Substitutions in a minibinder modelled against a Myxococcota acyl-CoA thioesterase

The target, an acyl-CoA thioesterase from Myxococcota or possibly one domain of it, had the sequence: MAFRTTLKIRFGHEDHAGIVYFPRFLHFFHCAFEDFFDAQGHPYKQVLDEAGFGWPAVHLDVDFQSPLRFGDRFDIDVWVEELGTKSATFAYRGSVAGRLVATARITVACIDMQRFRGVPIPEVYRALFERFREPPAPLDGSSAS

The starting binder, 63 residues long, had the sequence: MRVTLSGSDDVEDLDELIEIYEEFLKKADTVTNPEELKLLIEIIEYAFDELAEIVEIYIKKKQ

In silico complex, binder last:
């Protein structure tokens, strides 16, 4: 399956033109990555601070399509496109009411925070990621395309 | 507009992670489109902010 979360674009997320500058989509995609862990009973802060695993990006493929605006409800679909021994590729699709805004593919490496070493993804997280291997249903065809 | 930053996904230690992030910076030298460069720099900045958080947590654990 794919995981979905929705973020409301608030005052302070925009630039002076009233639109969200597109690098901020990575911030929102990171929020969705945290929400994914949180929703599965593994609070992201505890994963870092207590379980001791970090997930730095080692590959980023970002495609920006259209802007976000103040008051938008930004739907983010998250799934695991590739799952390696020590890394995982998370795919993101951001949309507003079915209009595609941005996509990303972000590969993260699993880091043991105790020694700062790359390690195989612990089975608890591997099993979690395995449940989310399918992309979301297609959005309606965009007439703006 | 599409931008890709790539490194090895087989990371052994901090030195290899730093090498990957150095490769991200070298990508900027190959980009001539100003809007693409701006996106690339912002993505690199995001990646370094993420790395900095991880390193900060690691340092705290050593104390």
């Amino acid at each position: 399956m794919a995981f979905r979360t929705t973020l409301k674009i608030r005052f302070g997320h925009e630039d002076h033109a009233g639109i969200v500058y597109f690098p901020r989509f990575l911030h929102f995609f990171h929020c969705a990555f945290e929400d994914f862990f949180d929703a599965q009973g593994h609070p992201y802060k505890q994963v870092l601070d207590e379980a001791g695993f970090g997930w730095p990006a080692v590959h980023l493929d970002v495609d920006f399509q259209s802007p976000l605006r103040f008051g938008d409800r930004f739907d983010i679909d998250v799934w695991v496109e590739e799952l390696g021994t020590k890394s995982a590729t998370f795919a993101y699709r951001g949309s507003v009411a079915g209009r595609l805004v941005a996509t990303a593919r972000i590969t993260v490496a699993c880091i043991d925070m105790q020694r700062f070493r790359g390690v195989p993804i612990p089975e608890v997280y591997r099993a979690l990621f395995e449940r989310f291997r399918e992309p979301p249903a297609p959005l309606d065809g965009s007439s703006a395309s | 507009m599409r931008v890709t930053l790539s490194g090895s996904d087989d990371v052994e230690d901090l030195d290899e992670l730093i090498e990957i992030y150095e490769e991200f910076l070298k990508k900027a030298d190959t980009v001539t489109n100003p809007e693409e460069l701006k996106l690339l720099i912002e993505i690199i900045e995001y990646a370094f902010d993420e790395l900095a958080e991880i390193v900060e947590i690691y340092i705290k654990k050593k104390q």

The site centred on the target strand from Val58 to Phe64, which paired with the binder's first strand. The binder's two helices covered the adjoining target surface, from Phe22 and His30 to Pro56, Met113 and Phe116, while a binder loop reached target Lys86 and Ser87. All structures and binding effects described here were computed, and none was measured. Each mutant was built on and compared with the best design so far, termed the template. Substituted residues always belong to the binder, and their contact partners to the target.

1. The first mutant combined Ser6 to Ile, Phe24 to Val and Glu53 to Asp. Ser6 had hydrogen-bonded to target His59, Phe24 had rested against Val58 and Leu60, and Glu53 had only grazed Leu48. With these substitutions, the binder was predicted to fall far behind the template. No reliable bound arrangement emerged. Losing a hydrogen bond and a large hydrophobic side chain together may have been responsible.

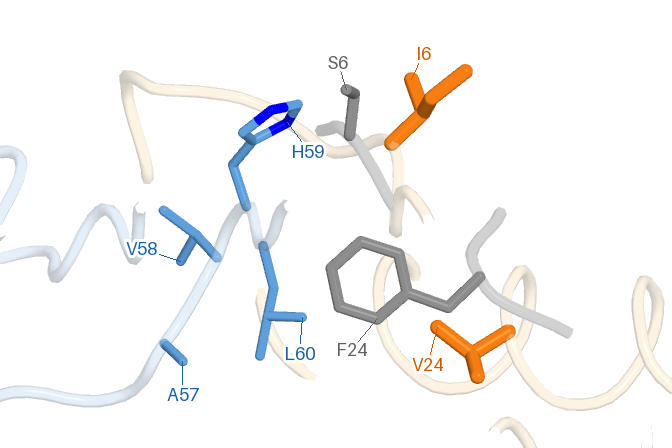
Phe24 to Val and Ser6 to Ile beside target Ala57, Val58, His59 and Leu60, with old side chains gray, new ones orange and target residues blue. Only one of the repeated predictions is pictured each time, with dashes for its possible hydrogen bonds; the text follows the consensus of the predictions, so the two can differ.

2. Ala47, in the second helix and scarcely reaching target Leu60, was changed to Gln. Under this substitution the computed affinity moved upward, and the mutant became the template. Gln47 packed against Leu60, suggesting that the longer side chain filled unused space. Binder Phe24 and Tyr46 lost contact with Leu60, while Leu39 and Ile43 gained contact with target Pro23.

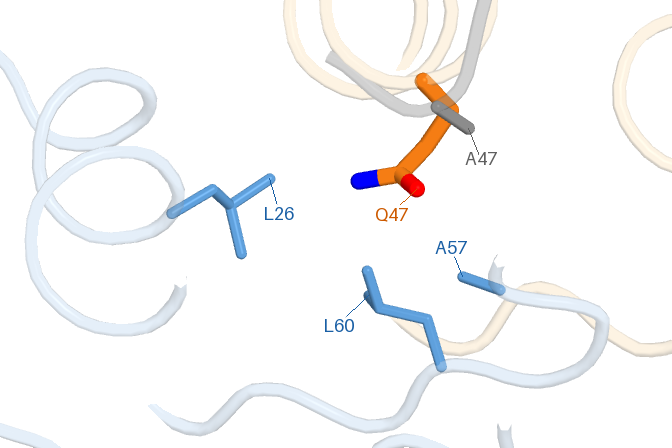
Ala47 to Gln, with target Leu26, Ala57 and Leu60.

3. Val3, whose backbone paired with target Val62, was changed to Ile. The modelled mutant bound much as before, and the template was retained. The backbone hydrogen bond persisted, as expected of an exchange between two β-branched residues suited to strands.

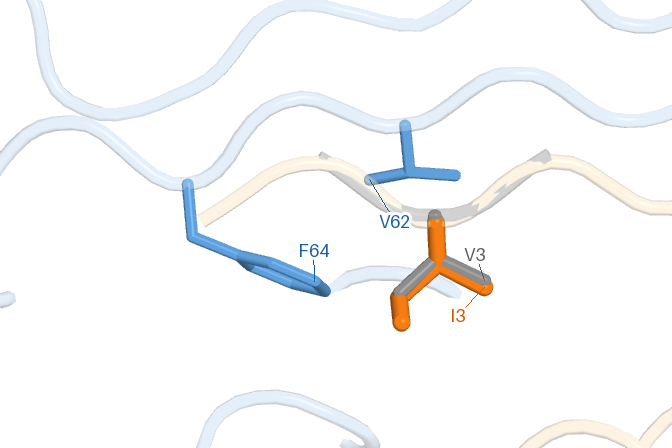
Val3 to Ile, with target Val62 and Phe64.

4. Val11, a loop residue lying against target Ala109 and Ile111, was changed to Ile. In the calculation, this appeared to compromise binding severely. Ile11 kept Ile111 and gained a backbone hydrogen bond to Gly118, but lost Ala109. Binder Glu12 gave up its own bond to Gly118 and its salt bridge to target Lys86. One extra methyl group was apparently enough to displace the loop.

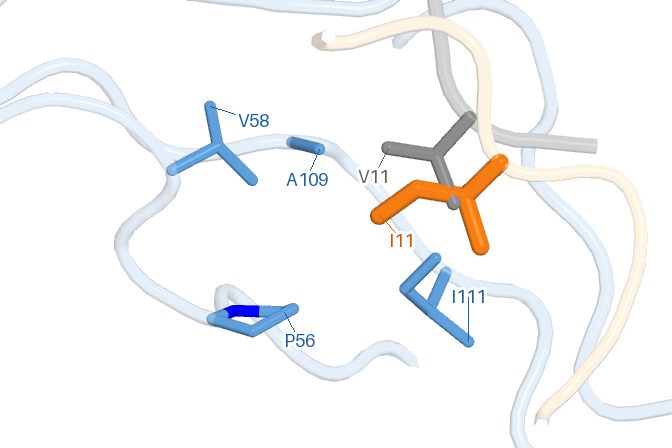
Val11 to Ile, with target Pro56, Val58, Ala109 and Ile111.

5. Leu17, which met target Pro56 and Phe116 from the first helix, was changed to Tyr. The predicted consequence was greatly weakened binding. Tyr17 additionally reached Val58, Ala109 and Ile111, but binder Val11 lost Ala109 and Asp10 lost its salt bridge to target Lys86. The ring probably crowded the neighbouring loop, so a wider reach did not mean a better fit.

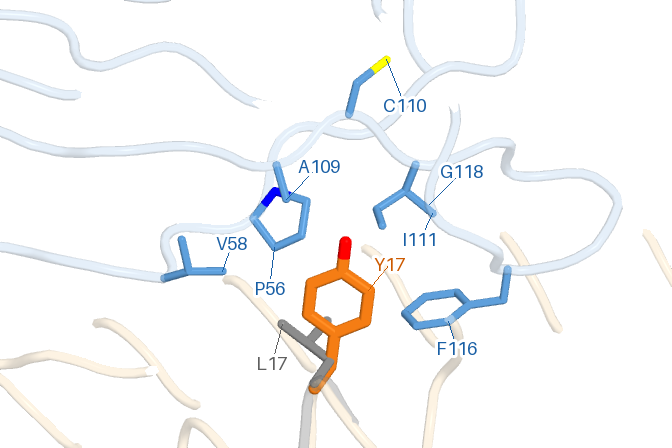
Leu17 to Tyr, with target Pro56, Val58, Ala109, Ile111 and Phe116.

6. This mutant carried Ser6 to Glu, Asp13 to Ser and Ile54 to Leu. Ser6 had bonded to target His59, Asp13 had brushed Phe116 and Arg117, and Ile54 had packed against Pro56, Met113 and Phe116. In the model, the variant was seemingly a weaker binder. Glu6 and Leu54 kept their partners and Ser13 brushed only Phe116, but the salt bridge from binder Asp10 to target Lys86 disappeared. The individual contributions could not be separated.

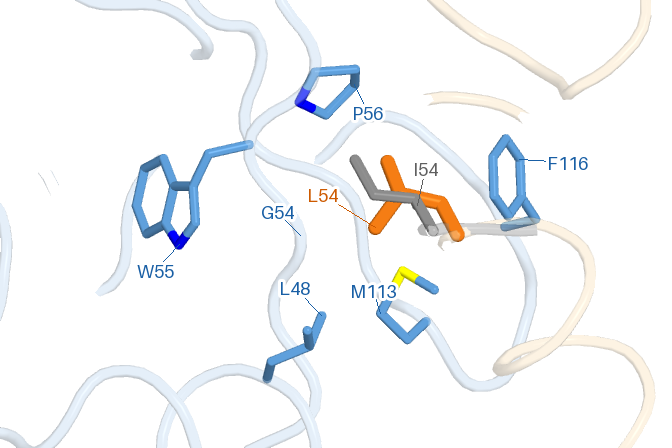
Ile54 to Leu, with target Leu48, Pro56, Met113 and Phe116.

7. Asp10 to Leu, Leu14 to Ile and Lys38 to Ala were introduced together. Asp10 had formed the salt bridge to target Lys86, Leu14 had lain against Phe116, and Lys38 had just reached target Tyr21. The mutant was expected to underperform the template by a wide margin. Its placement on the target was uncertain. Leucine could not have formed the salt bridge, a plausible but unisolated cause.

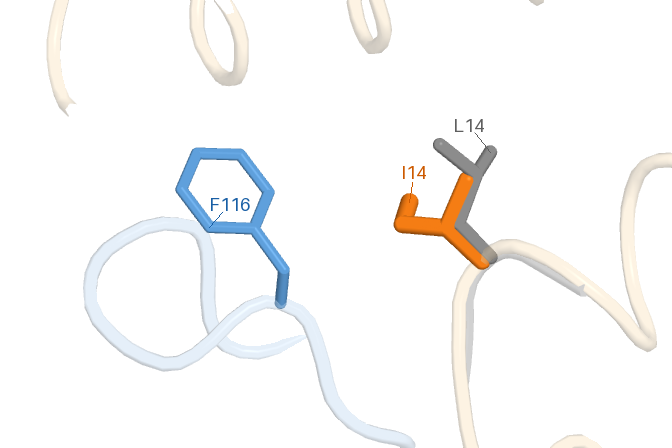
Leu14 to Ile, with target Phe116.

8. Tyr46, which lay against target Leu26 and His27, was changed to Phe. The computed affinity hardly moved, and the template stood. Phe46 kept both contacts, and binder Glu50 regained a hydrogen bond to target His30. The hydroxyl group therefore seemed dispensable.

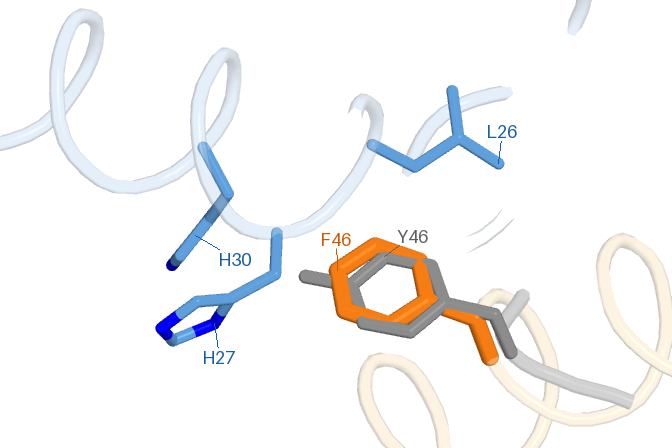
Tyr46 to Phe, with target Leu26, His27 and His30.

9. The next mutant combined Glu42 to Ser, Tyr46 to Phe and Ile54 to Leu. Glu42 had hydrogen-bonded to target Tyr21 and touched Pro23, Tyr46 had met Leu26 and His27, and Ile54 had met Pro56, Met113 and Phe116. The binder was predicted to bind more avidly and became the template, with all three substitutions carried forward. Ser42 kept only Pro23, Phe46 added His30, and Leu54 retained the same partners. Binder Phe24 also recovered target Leu60. Since Phe46 alone had been neutral, the gain probably involved Ser42, Leu54 or the combination.

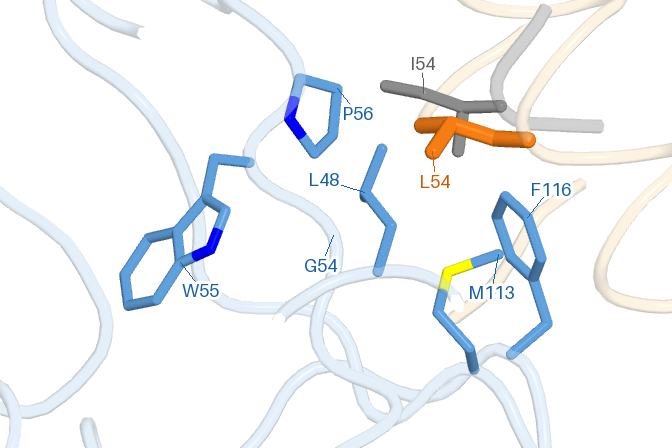
Ile54 to Leu, with target Gly54, Trp55, Pro56, Met113 and Phe116.

10. Val11, now packed against target Ala109 and Ile111 and backbone-bonded to Gly118, was changed to Ala. This appeared to compromise the modelled binding. Ala11 made only glancing contacts, and binder Asp10 lost its salt bridge to target Lys86. As both a smaller and a larger residue had fared worse, valine seemed to be the size that seated the loop.

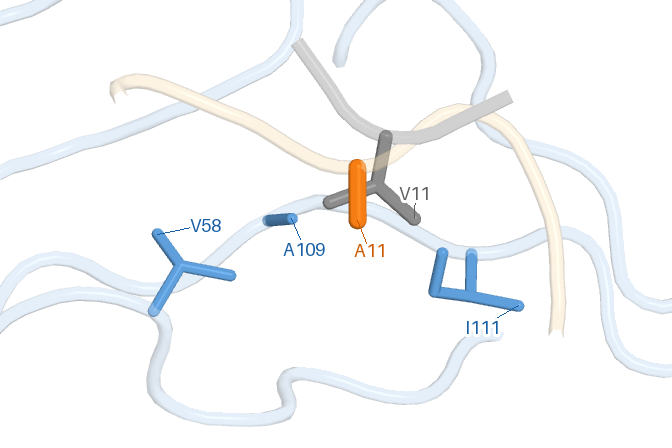
Val11 to Ala, with target Val58, Ala109 and Ile111.

11. Leu14, which rested on target Phe116, was changed to Arg. The calculated result was weakened binding. Arg14 still touched Phe116 and no contact was lost, so the contacts did not explain the decline. A flexible, charged side chain may simply have suited this hydrophobic spot less well.

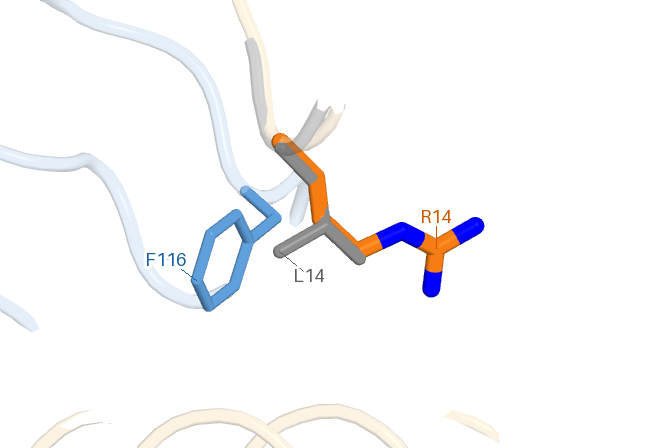
Leu14 to Arg, with target Phe116.

12. Asp10 to Glu and Lys38 to Leu were combined with the reversion of Phe46 to Tyr. Asp10 had paired with target Lys86, Lys38 had packed against target Tyr21, and Phe46 against Leu26, His27 and His30. Modelled in complex, this variant was seemingly a weaker binder. Leu38 and Tyr46 preserved those contacts, but Glu10 found no lasting partner, and binder Asp9 lost its hydrogen bond to target Ser87. The loop may have needed the shorter reach of aspartate as well as its charge, although this was not tested alone.

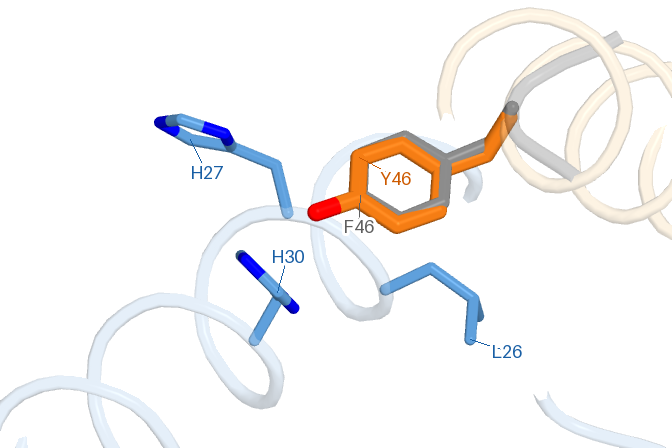
Phe46 to Tyr, with target Leu26, His27 and His30.

13. This mutant carried Val3 to Ile, Asp9 to Glu and Leu17 to Tyr. Val3 had paired with target Val62, Asp9 had hydrogen-bonded to Ser87, and Leu17 had met Pro56 and Phe116. The binder was expected to trail far behind the template. Ile3 kept its pairing, Glu9 left Ser87 for Val58 and Thr107, and Tyr17 added Val58 and a hydrogen bond to the Ala57 backbone. Binder Val11 lost both Ala109 and Ile111. Tyr17, already damaging alone, was the likeliest cause, though Glu9 may have contributed.

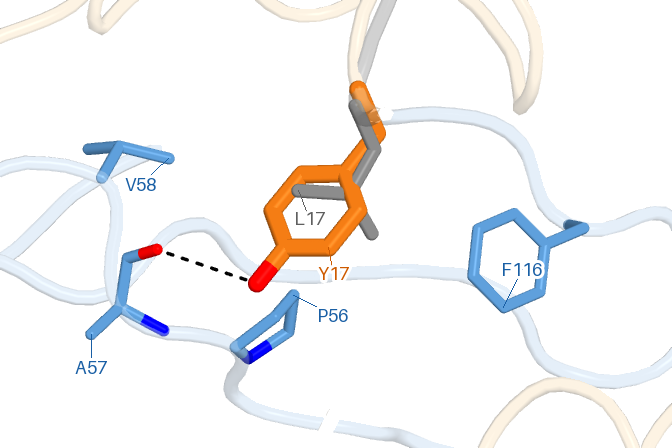
Leu17 to Tyr, with target Pro56, Ala57, Val58 and Phe116.

14. Phe46, lying against target Leu26, His27 and His30, was changed to Asn. The predicted affinity stayed about level, and the template was kept. Asn46 made only slight contact with Leu26, which implied that the aromatic packing here contributed little on balance.

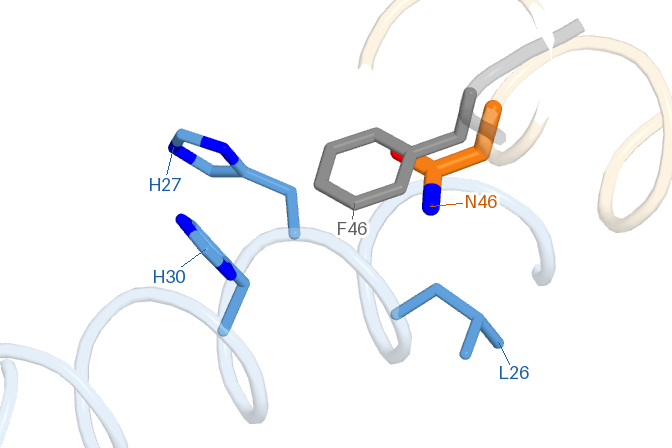
Phe46 to Asn, with target Leu26, His27 and His30.

15. Asp13, a loop residue in marginal contact with target Phe116 and Arg117, was changed to Ser. The mutant was computed to bind more avidly and became the template. Ser13 only grazed Phe116, and a few contacts elsewhere were lost, so the interface offered no clear explanation. Serine may have eased charge repulsion within this acidic stretch of the binder. Its benefit here, and the presence of Leu54 in the template, cast suspicion on Glu6 in mutant 6.

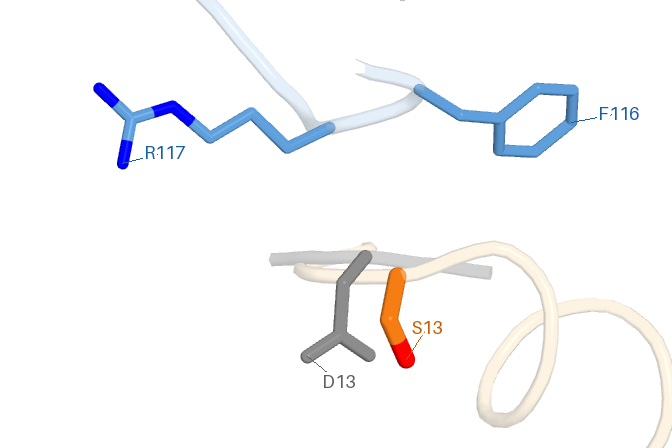
Asp13 to Ser, with target Phe116 and Arg117.

16. Leu17 to Tyr was combined with Lys38 to Arg and Glu53 to Tyr. Leu17 had met target Pro56 and Phe116, Lys38 had touched target Tyr21, and Glu53 had had no stable partner. In the calculation, the set appeared to impair binding heavily. Arg38 kept its contact and Tyr53 reached Leu48. Tyr17 again touched Val58 and bonded to the Ala57 backbone, while binder Tyr21 lost its own bond to that residue. Crowding by the ring at position 17 was again the probable cause.

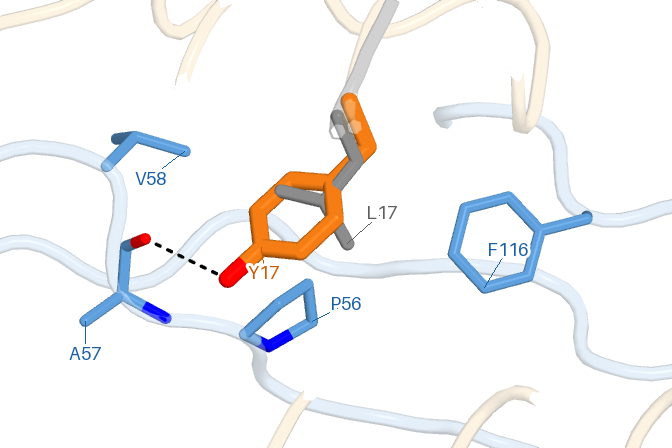
Leu17 to Tyr beside target Pro56, Ala57, Val58 and Phe116.

17. Ser6, the strand residue hydrogen-bonded to target His59, was changed to Ile. The predicted consequence was weaker binding. Ile6 packed against His59 but could not replace the polar interaction. Since Glu6 had kept that bond in a mutant that also declined, small size may have mattered alongside polarity.

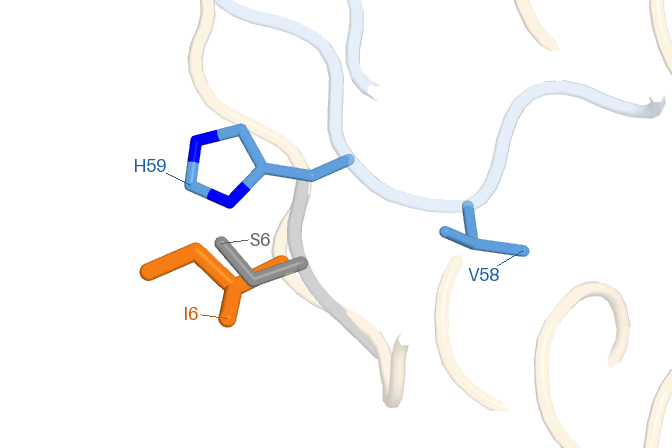
Ser6 to Ile, with target Val58 and His59.

18. This mutant combined Leu5 to Tyr, Val11 to Ala and Ile57 to Leu. Leu5 had paired with the backbone of target Leu60, Val11 had engaged Ile111 and Gly118, and Ile57 had packed against Leu48 and Met113. The modelled variant was seemingly a far weaker binder. No dependable complex was obtained. Ala11 alone had cost less on an earlier template, so Tyr5 or Leu57 probably added to the damage.

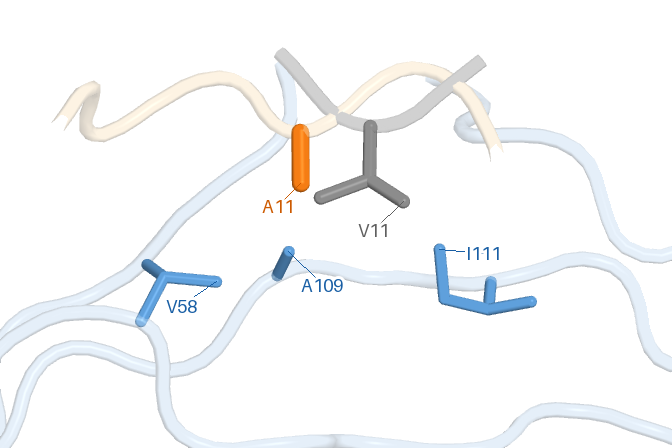
Val11 to Ala beside target Val58, Ala109 and Ile111.

19. Glu12 to Arg, Leu14 to Trp and Leu17 to Ala were introduced together. Glu12 had lightly touched target Phe116 and Arg117, Leu14 had rested on Phe116, and Leu17 on Pro56 and Phe116. With these substitutions, the binder was expected to perform far below the template. The model could not place it with confidence. Resizing both leucines may have dismantled the packing around target Phe116, and Arg12 brought a positive charge near Arg117, but neither effect was isolated.

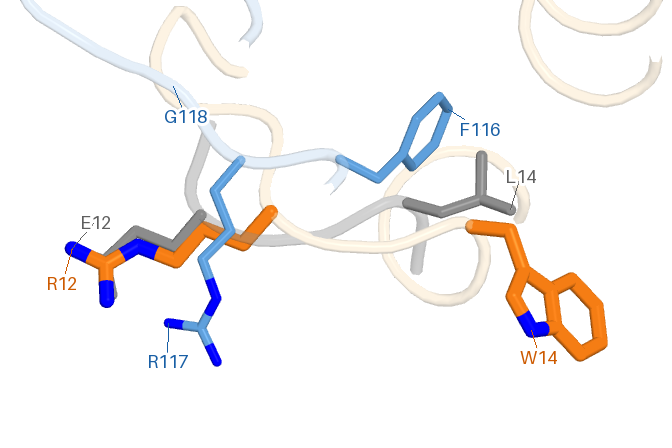
Leu14 to Trp and Glu12 to Arg, with target Phe116, Arg117 and Gly118.

The best design overall was mutant 15, carrying Asp13 to Ser, Glu42 to Ser, Tyr46 to Phe, Ala47 to Gln and Ile54 to Leu. It had a confidently modelled interface and was predicted to bind far better than the starting design. Its sequence was: MRVTLSGSDDVESLDELIEIYEEFLKKADTVTNPEELKLLISIIEFQFDELAELVEIYIKKKQ

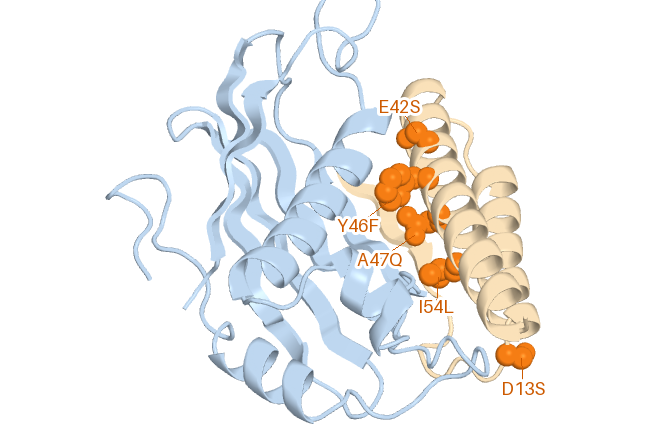
The final complex, with the target pale blue, the binder pale orange and side chains that differ from the start as orange spheres.

Taken together, the predictions favored a binder that paired its first strand with target Val58 to Phe64, with a small polar residue, Ser6, facing His59. In the binder's loop they favored Val11 against target Ile111, Ser at position 13 and, on evidence from combined substitutions, short acidic residues at positions 9 and 10 for target Ser87 and Lys86. The hydrophobic surface around target Pro56, Met113 and Phe116 was best served by medium-sized aliphatic side chains, the binder's Leu14, Leu17 and Leu54, with Tyr58 alongside. Near target Leu60, Gln was preferred to Ala at binder position 47, while Phe24 was retained but never varied alone. Positions 3 and 46 tolerated the replacements tested singly. The predictions argued against Tyr at 17, a larger or smaller residue at 11, Arg at 14 and Ile at 6, and more generally against gaining contacts at the cost of disturbing the loop.